Client: The target is a DNA-binding protein from Sphingomonadaceae, possibly just one domain of it.

Target sequence: MSFVEANPGQAVFRLSMEGVEQIDASFASEAIVELVRRYRCNKGICLVDLLDPELRFNIDLAAARVNVPVAIWNGNVIEMIGGQPSQGNREALEYALKRPYARAAELADTLSLSIANASTKFKQLWEQGFLMRSESAADSGGVEFLYRRIG

Starting minibinder: SFLLSEADLREALRYPRYIELDIPAKARGADQIIIRYIIRKGRLPSQSVRAFRNGRRLSDAESRRIVDAWLRDQQGPGASERVMLELARAAQ

Modelled complex:
Amino acid sequence: MSFVEANPGQAVFRLSMEGVEQIDASFASEAIVELVRRYRCNKGICLVDLLDPELRFNIDLAAARVNVPVAIWNGNVIEMIGGQPSQGNREALEYALKRPYARAAELADTLSLSIANASTKFKQLWEQGFLMRSESAADSGGVEFLYRRIG
Amino acid sequence: SFLLSEADLREALRYPRYIELDIPAKARGADQIIIRYIIRKGRLPSQSVRAFRNGRRLSDAESRRIVDAWLRDQQGPGASERVMLELARAAQ
């Protein structure tokens, strides 16, 4: 059993790009994007220390070509590059990125949506690789999904 | 990714300076475990560990005990060494 397979769900894998400046930017970008694509909905894979603008541009381009979102953290600031959300889901994503955790009911209250509509938006964002998801106890006593930023 | 072919894994992991795992799982008095593997060409990765309880970082000695025990629980005896070897092979 591989190390990655042994840690399903909420684990975050941060890949430091410090000192990766040159080179084989196009090959490196494609390999990293494929890793992120492969583990969508499974692990939170994000990039840190991505300071080289040319490398960032290459990763952004490679990820966008295959519609894969990639989370980048510089310090405490998250940014999503590559694939972008649908217009209808953009506001839900922006809401989720401003906080560590979000619930569909909270989104519904904030955006004046039905809970069902808000839940669909977050589910789509999770399926497309913009957010992580786990189960949590609902205030009403049931089980609901808890969405979080990747990273 | 350990789900990728060995060749693809090697390509994907050739470039990072380090890989950091952040695991929000309760284990032996901790509620968060962070394991960093610093990638070194031609050598085993360097490992550093941190464990937290209620937002407070535990001592280095306690963090190491917790992480080593957690790895054993997940992947059996010698797990820490096997993970190091797996990452070294992937990074070549």

Consultant: All structures and binding outcomes here are computed predictions, not measurements.

Client: Can you tell me how binding shifts, if at all, with p.Arg17Leu/p.Leu21Asp in the binder?

Consultant: Predicted binding shifts sharply downward. Both positions lie on the binder's first strand. Arg17 makes a backbone hydrogen bond with target Ser16 and touches Glu18, whereas Leu17 meets only target Val20. Leu21 rests against target Phe3 and Phe13; Asp21 keeps only Phe13. A charge beside that aromatic ring is plausibly costly, though the two changes cannot be separated.

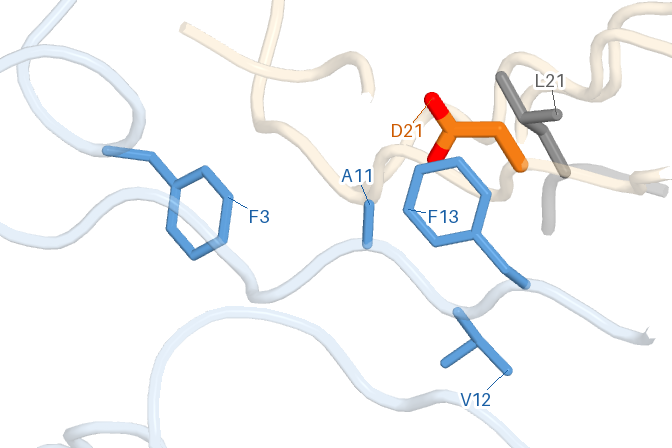
Binder p.Leu21Asp near target Phe3, Ala11, Val12 and Phe13, with the old side chain gray, the new one orange and target residues blue. In every panel, a dashed line is a polar contact in that particular model; the text follows the consensus of the predictions, so the two can differ.

Client: Does p.Glu11Leu/p.Leu21Gln weaken binding?

Consultant: Yes, it is predicted to. Leu11, in the first helix, settles against target Ala31, which Glu11 only grazes. Gln21 keeps target Phe13 but loses Phe3, and the binder repositions. Even an uncharged polar group may suit this hydrophobic spot poorly.

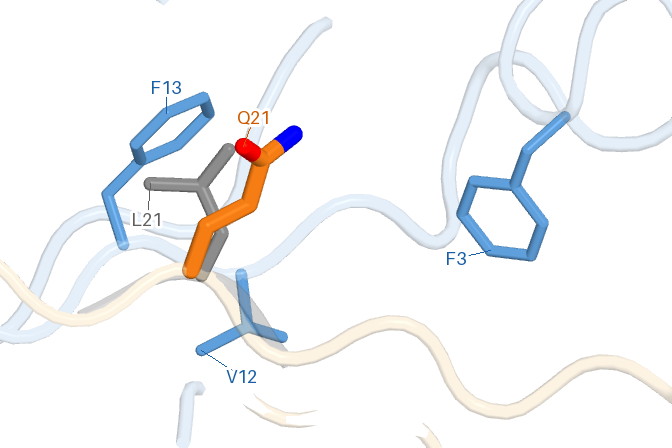
Binder p.Leu21Gln beside target Phe3, Val12 and Phe13.

Client: Say what p.Leu3Trp/p.Leu21Phe does to the interaction.

Consultant: Nothing notable; the modelled interaction holds. In the N-terminal loop, Trp3 gives up Leu3's contact with target Glu5 and backbone hydrogen bond to Tyr39, but binder Ser5 picks up a bond to Tyr39. Phe21 also keeps target Phe13 and loses Phe3, suggesting that staying hydrophobic matters more than reaching Phe3. The starting design remains the parent sequence.

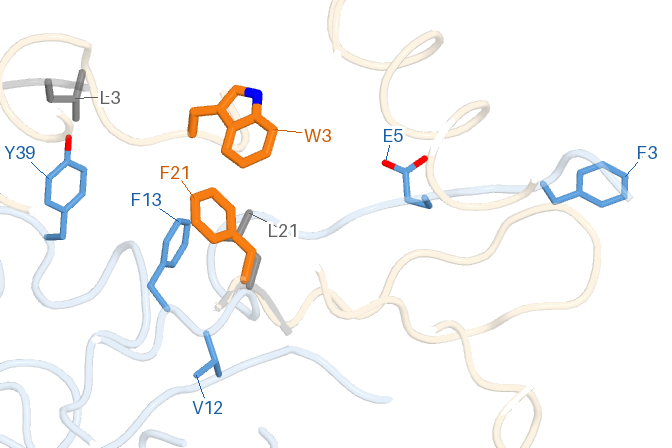
Binder p.Leu3Trp/p.Leu21Phe with target Phe3, Glu5, Val12, Phe13 and Tyr39.

Client: Would p.Leu3Val/p.Trp70Met be a step backward?

Consultant: Yes, predicted binding worsens. Val3 makes no lasting target contact, and Met70, in the second helix, loses Trp70's contact with target Asn7. As the binder moves, its Leu4 and Ala12 also leave target Leu35. These uncompensated losses may explain the decline.

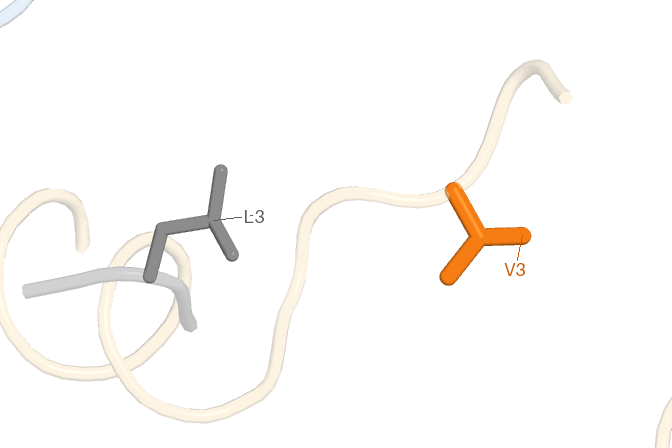
Binder p.Leu3Val, with the old binder overlaid on the new pose and no target residue near enough to draw.

Client: Could you assess whether p.Tyr18His/p.Asp22Ile makes a better or a worse binder?

Consultant: A far better one, by prediction, and it becomes the parent sequence. Both strand positions keep their backbone hydrogen bonds, to target Ser16 and Val12 respectively. His18 drops Tyr18's contacts with target Val48 and Asp49, while Ile22 lies against target Arg14 without Asp22's salt bridge. The binder resettles, bringing its Leu4 onto target Phe13 and Lys43. Isoleucine favors strands much more than aspartate does, which may help, but neither change is tested alone.

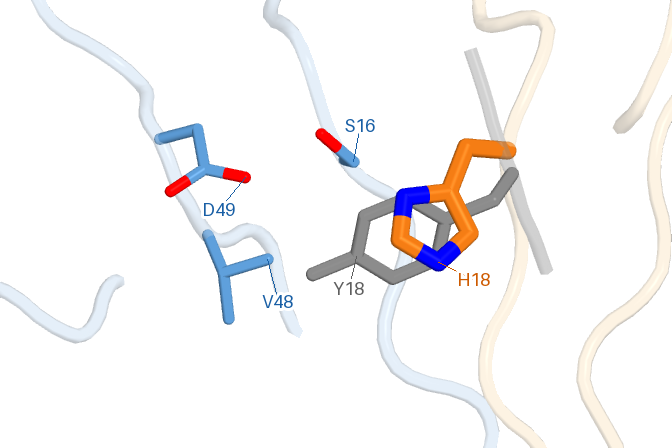
Binder p.Tyr18His near target Ser16, Val48 and Asp49.

Client: How does binding shift, if at all, with p.Leu4Phe/p.Glu20Ser?

Consultant: The prediction shifts downward. Phe4 keeps Leu4's contacts with target Phe13, Tyr39 and Lys43, and adds Ile45. On the strand, Ser20 loses both the backbone hydrogen bond and the salt bridge that Glu20 makes with target Arg14. Either a bulkier loop residue or looser strand pairing could be responsible.

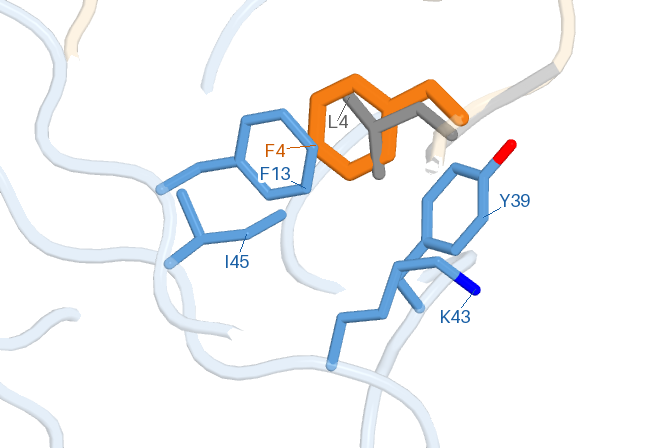
Binder p.Leu4Phe among target Phe13, Tyr39, Lys43 and Ile45.

Client: Does p.Pro16Ala/p.Asp73Arg weaken binding?

Consultant: No, it strengthens predicted binding, giving a new parent sequence. Ala16, in the loop before the strand, keeps Pro16's contact with target Leu15 but releases Met17. Arg73, in the second helix, brushes target Val4, where Asp73 has no lasting contact. Binder Leu4 gains target Ile45, and binder Tyr15 trades target Asp24 for Ala31. Removing proline's rigid ring may let its neighbors settle, though the credit belongs to the pair.

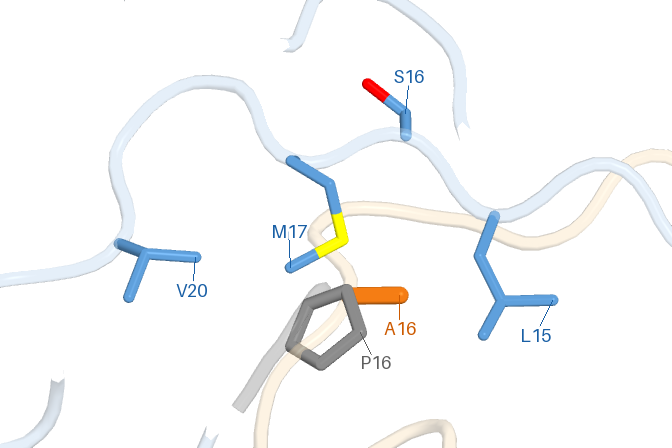
Binder p.Pro16Ala beside target Leu15, Ser16, Met17 and Val20.

Client: Say what p.Ala16Glu/p.Ile23Phe does to the interaction.

Consultant: It greatly loosens the modelled interaction. Glu16 reaches beyond target Leu15 to Ser16, Met17 and Ile32, while Phe23, on the strand, touches target Ala11 as Ile23 does. The binder moves, and its Leu4 loses target Ile45. Glu16's extra contacts put a charge among mostly hydrophobic side chains, a likely penalty, although Phe23's bulk could contribute.

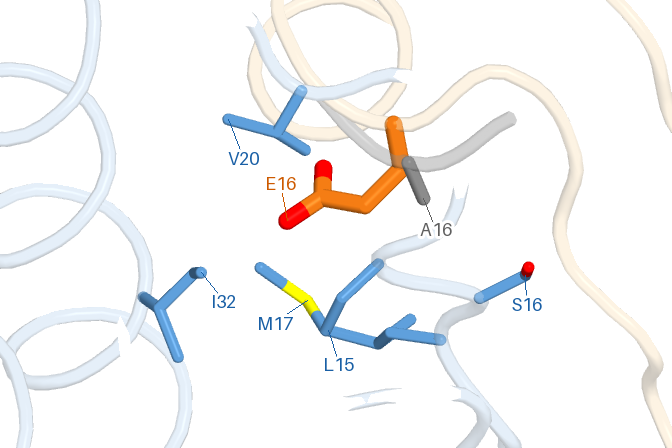
Binder p.Ala16Glu with target Leu15, Ser16, Met17, Val20 and Ile32.

Client: Would p.Glu20Ile/p.Arg73Gln be a step backward?

Consultant: No, the prediction is more like standing still, so the parent sequence stays. Ile20 gives up the salt bridge to target Arg14 but keeps the backbone hydrogen bond and side-chain contact. Gln73 loses the faint touch on target Val4. Neither the salt bridge nor that touch appears essential.

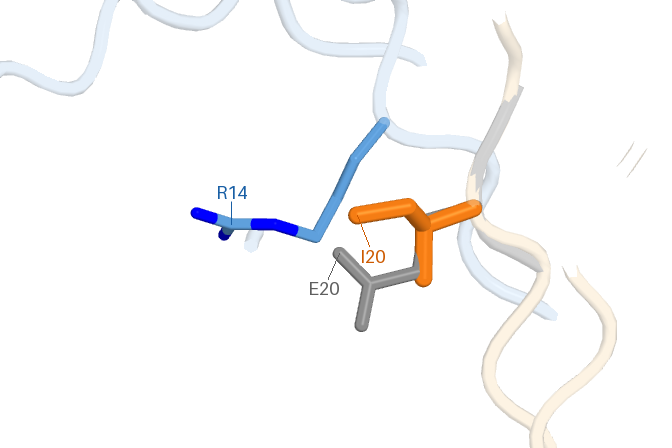
Binder p.Glu20Ile next to target Arg14.

Client: Does p.Arg17Lys/p.Arg28Leu make a better or a worse binder?

Consultant: A much worse one, as predicted. In the parent sequence, Arg17 pairs with target Ser16 and touches Glu18, and loop residue Arg28 hydrogen-bonds to the backbone of target Met1. Leucine's side chain cannot make that bond. However, the variant has no reliable modelled placement, so its contacts cannot tell us which change matters.

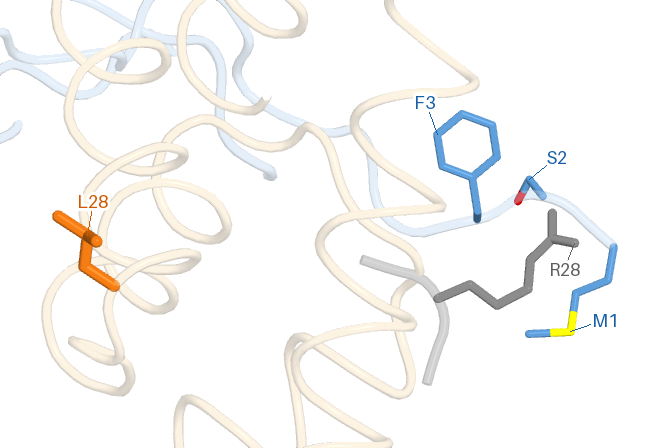
Binder p.Arg28Leu, overlaid on the parent sequence's pose, near target Met1, Ser2 and Phe3.

Client: Can you tell me how binding shifts with p.Arg17Tyr/p.Pro24Arg?

Consultant: It doesn't shift appreciably in the prediction. Tyr17 preserves the backbone hydrogen bond to target Ser16 and the Glu18 contact, so arginine seems replaceable here. At the strand's far end, Arg24 has the backbone NH that proline lacks and bonds with target Gln10. It also brings a positive charge near target Arg148, perhaps offsetting that gain.

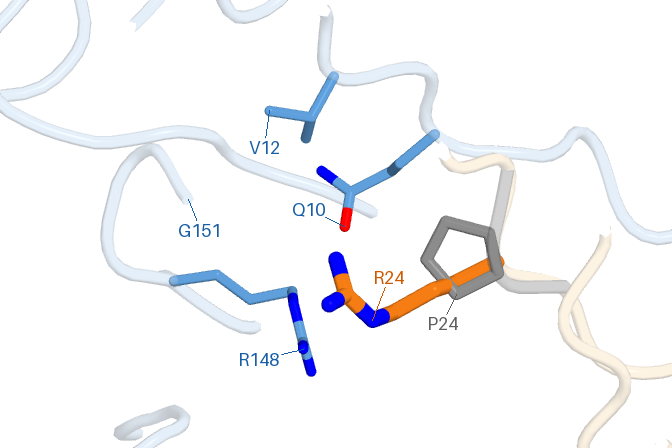
Binder p.Pro24Arg with target Gln10, Val12, Arg148 and Gly151.

Client: Does p.Glu20Asp/p.Pro24Arg weaken binding?

Consultant: No, predicted binding looks unaffected. The shorter Asp20 loses the salt bridge to target Arg14 while keeping the backbone pairing. Arg24 again bonds with target Gln10 and sits near Arg148. This supports the idea that the salt bridge is dispensable.

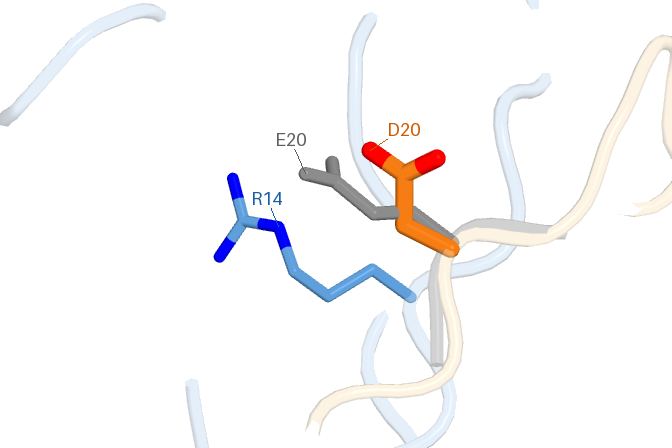
Binder p.Glu20Asp next to target Arg14.

Client: Say what p.Leu4Phe/p.Glu20Gln does to the interaction.

Consultant: It loosens the predicted interaction. Leu4 nestles among target Phe13, Tyr39 and Ile45, whereas Phe4 now holds only Phe13, which binder Leu9 also lets go. Gln20 keeps the backbone bond to target Arg14 without the salt bridge, a loss tolerated in other rounds. With Phe4 in two weaker variants, I suspect the ring fits less well than leucine.

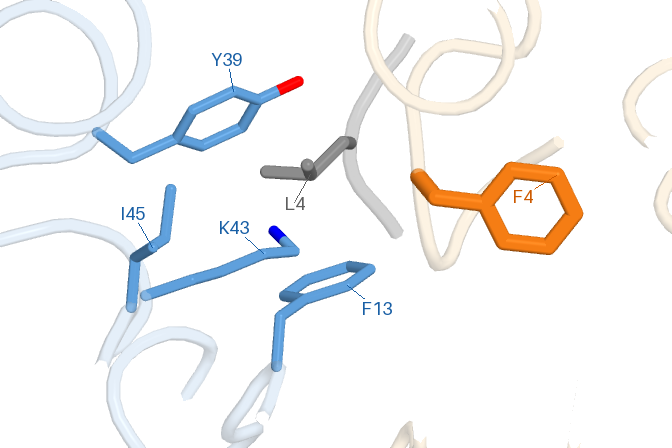
Binder p.Leu4Phe with target Phe13, Tyr39, Lys43 and Ile45.

Client: Would p.Leu3Glu/p.Pro24Glu be a step backward?

Consultant: No, it roughly stands still in the prediction. Glu3, like Leu3 in this parent sequence, only skims target Phe13 and Lys43. Glu24 adds a backbone bond to target Gln10, a hydrogen bond to Tyr101 and a salt bridge to Arg148. The contacts don't explain why this complementary chemistry brings no gain.

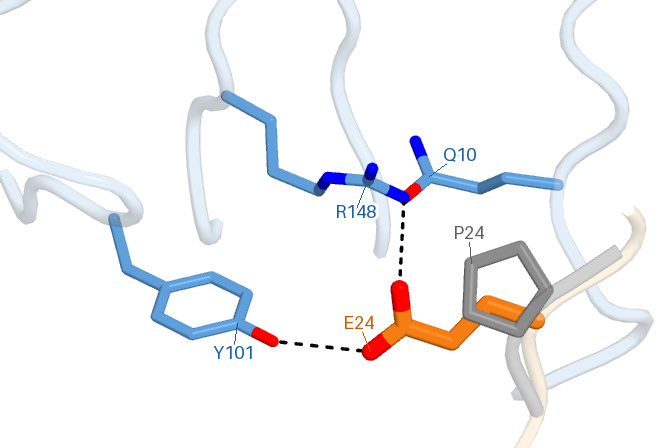
Binder p.Pro24Glu near target Gln10, Tyr101 and Arg148.

Client: Could you assess whether p.Phe2Leu/p.Tyr15Glu makes a better or a worse binder?

Consultant: Neither; predicted binding stays comparable. Loop position 2 makes only glancing contacts with either side chain. In the first helix, Glu15 keeps Tyr15's contacts with target Ala28 and Ala31 and exchanges Phe27 for Ile32. An aromatic ring seems optional at both positions.

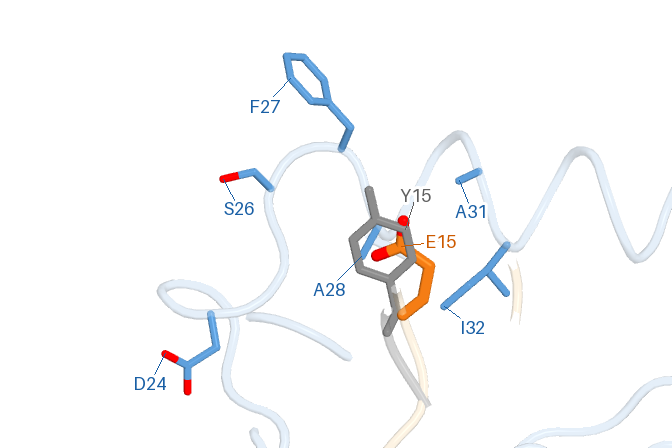
Binder p.Tyr15Glu with target Asp24, Ser26, Phe27, Ala28, Ala31 and Ile32.

Client: How does binding shift, if at all, with p.His18Glu/p.Gln74Phe?

Consultant: No real shift is predicted. Glu18 loses His18's side-chain contact with target Ser16 but keeps the backbone bond. In the second helix, Phe74 grazes target Glu5 instead of Ala6 and Pro8, and binder Arg73 gains a salt bridge to Glu5. The preserved strand pairing may explain the tolerance.

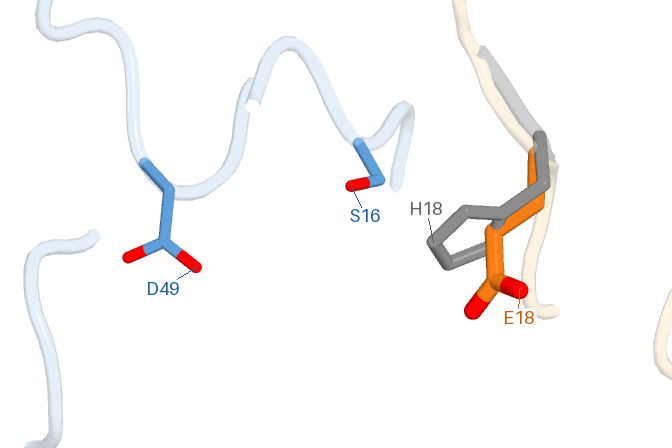
Binder p.His18Glu near target Ser16 and Asp49.

Client: Does p.Ala16Val/p.Ile23Leu weaken binding?

Consultant: No, computed binding looks much the same. Val16 still rests on target Leu15, and Leu23 keeps target Ala11 while adding Gly9. Modest hydrophobic swaps seem acceptable, even though binder Leu4 loses target Ile45 and binder Arg17 loses its backbone bond to target Ser16.

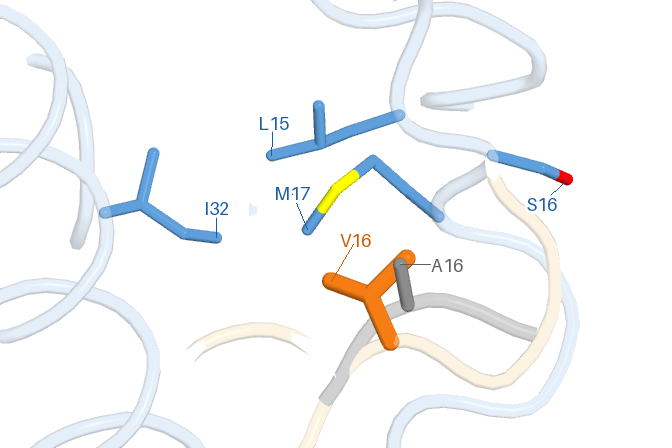
Binder p.Ala16Val beside target Leu15, Ser16, Met17 and Ile32.

Client: Which design is best overall?

Consultant: The parent sequence from round seven, carrying p.Pro16Ala/p.Tyr18His/p.Asp22Ile/p.Asp73Arg. Its interface is confidently modelled, and its predicted binding is far better than the starting design's.

Its sequence is: SFLLSEADLREALRYARHIELIIPAKARGADQIIIRYIIRKGRLPSQSVRAFRNGRRLSDAESRRIVDAWLRRQQGPGASERVMLELARAAQ

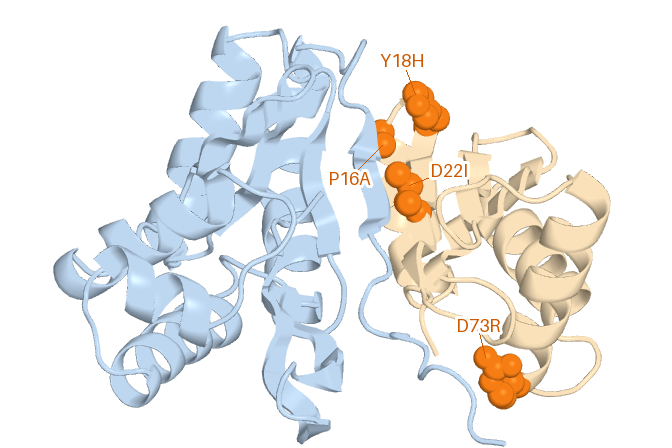
The whole final complex, with the target pale blue, the binder pale orange and side chains that differ from the start as orange spheres.

Client: What does this target want from a binder?

Consultant: The predictions favor a strand, binder residues 17 to 24, paired through its backbone with target Val12, Arg14 and Ser16. They favor hydrophobic side chains at 19 and 21 against target Phe13, with histidine at 18 and isoleucine at 22 as the best pair tried there. Position 20 accepts varied side chains provided the backbone pairing survives.

Around that strand, they favor leucine at binder position 4 among target Phe13, Tyr39 and Ile45, and alanine or valine at 16 against target Leu15. The best design also places binder Asp8 against target Arg38 and Tyr39, and Arg28 against target Met1, though neither is tested alone.

Since changes come in pairs, the cautions are inferences: avoid aspartate or glutamine at 21, glutamate at 16, phenylalanine at 4 and serine at 20, and be wary of replacing Arg28, Trp70 or, except with tyrosine, Arg17. Extra salt bridges at the interface's edge bring no predicted advantage in the variants tried.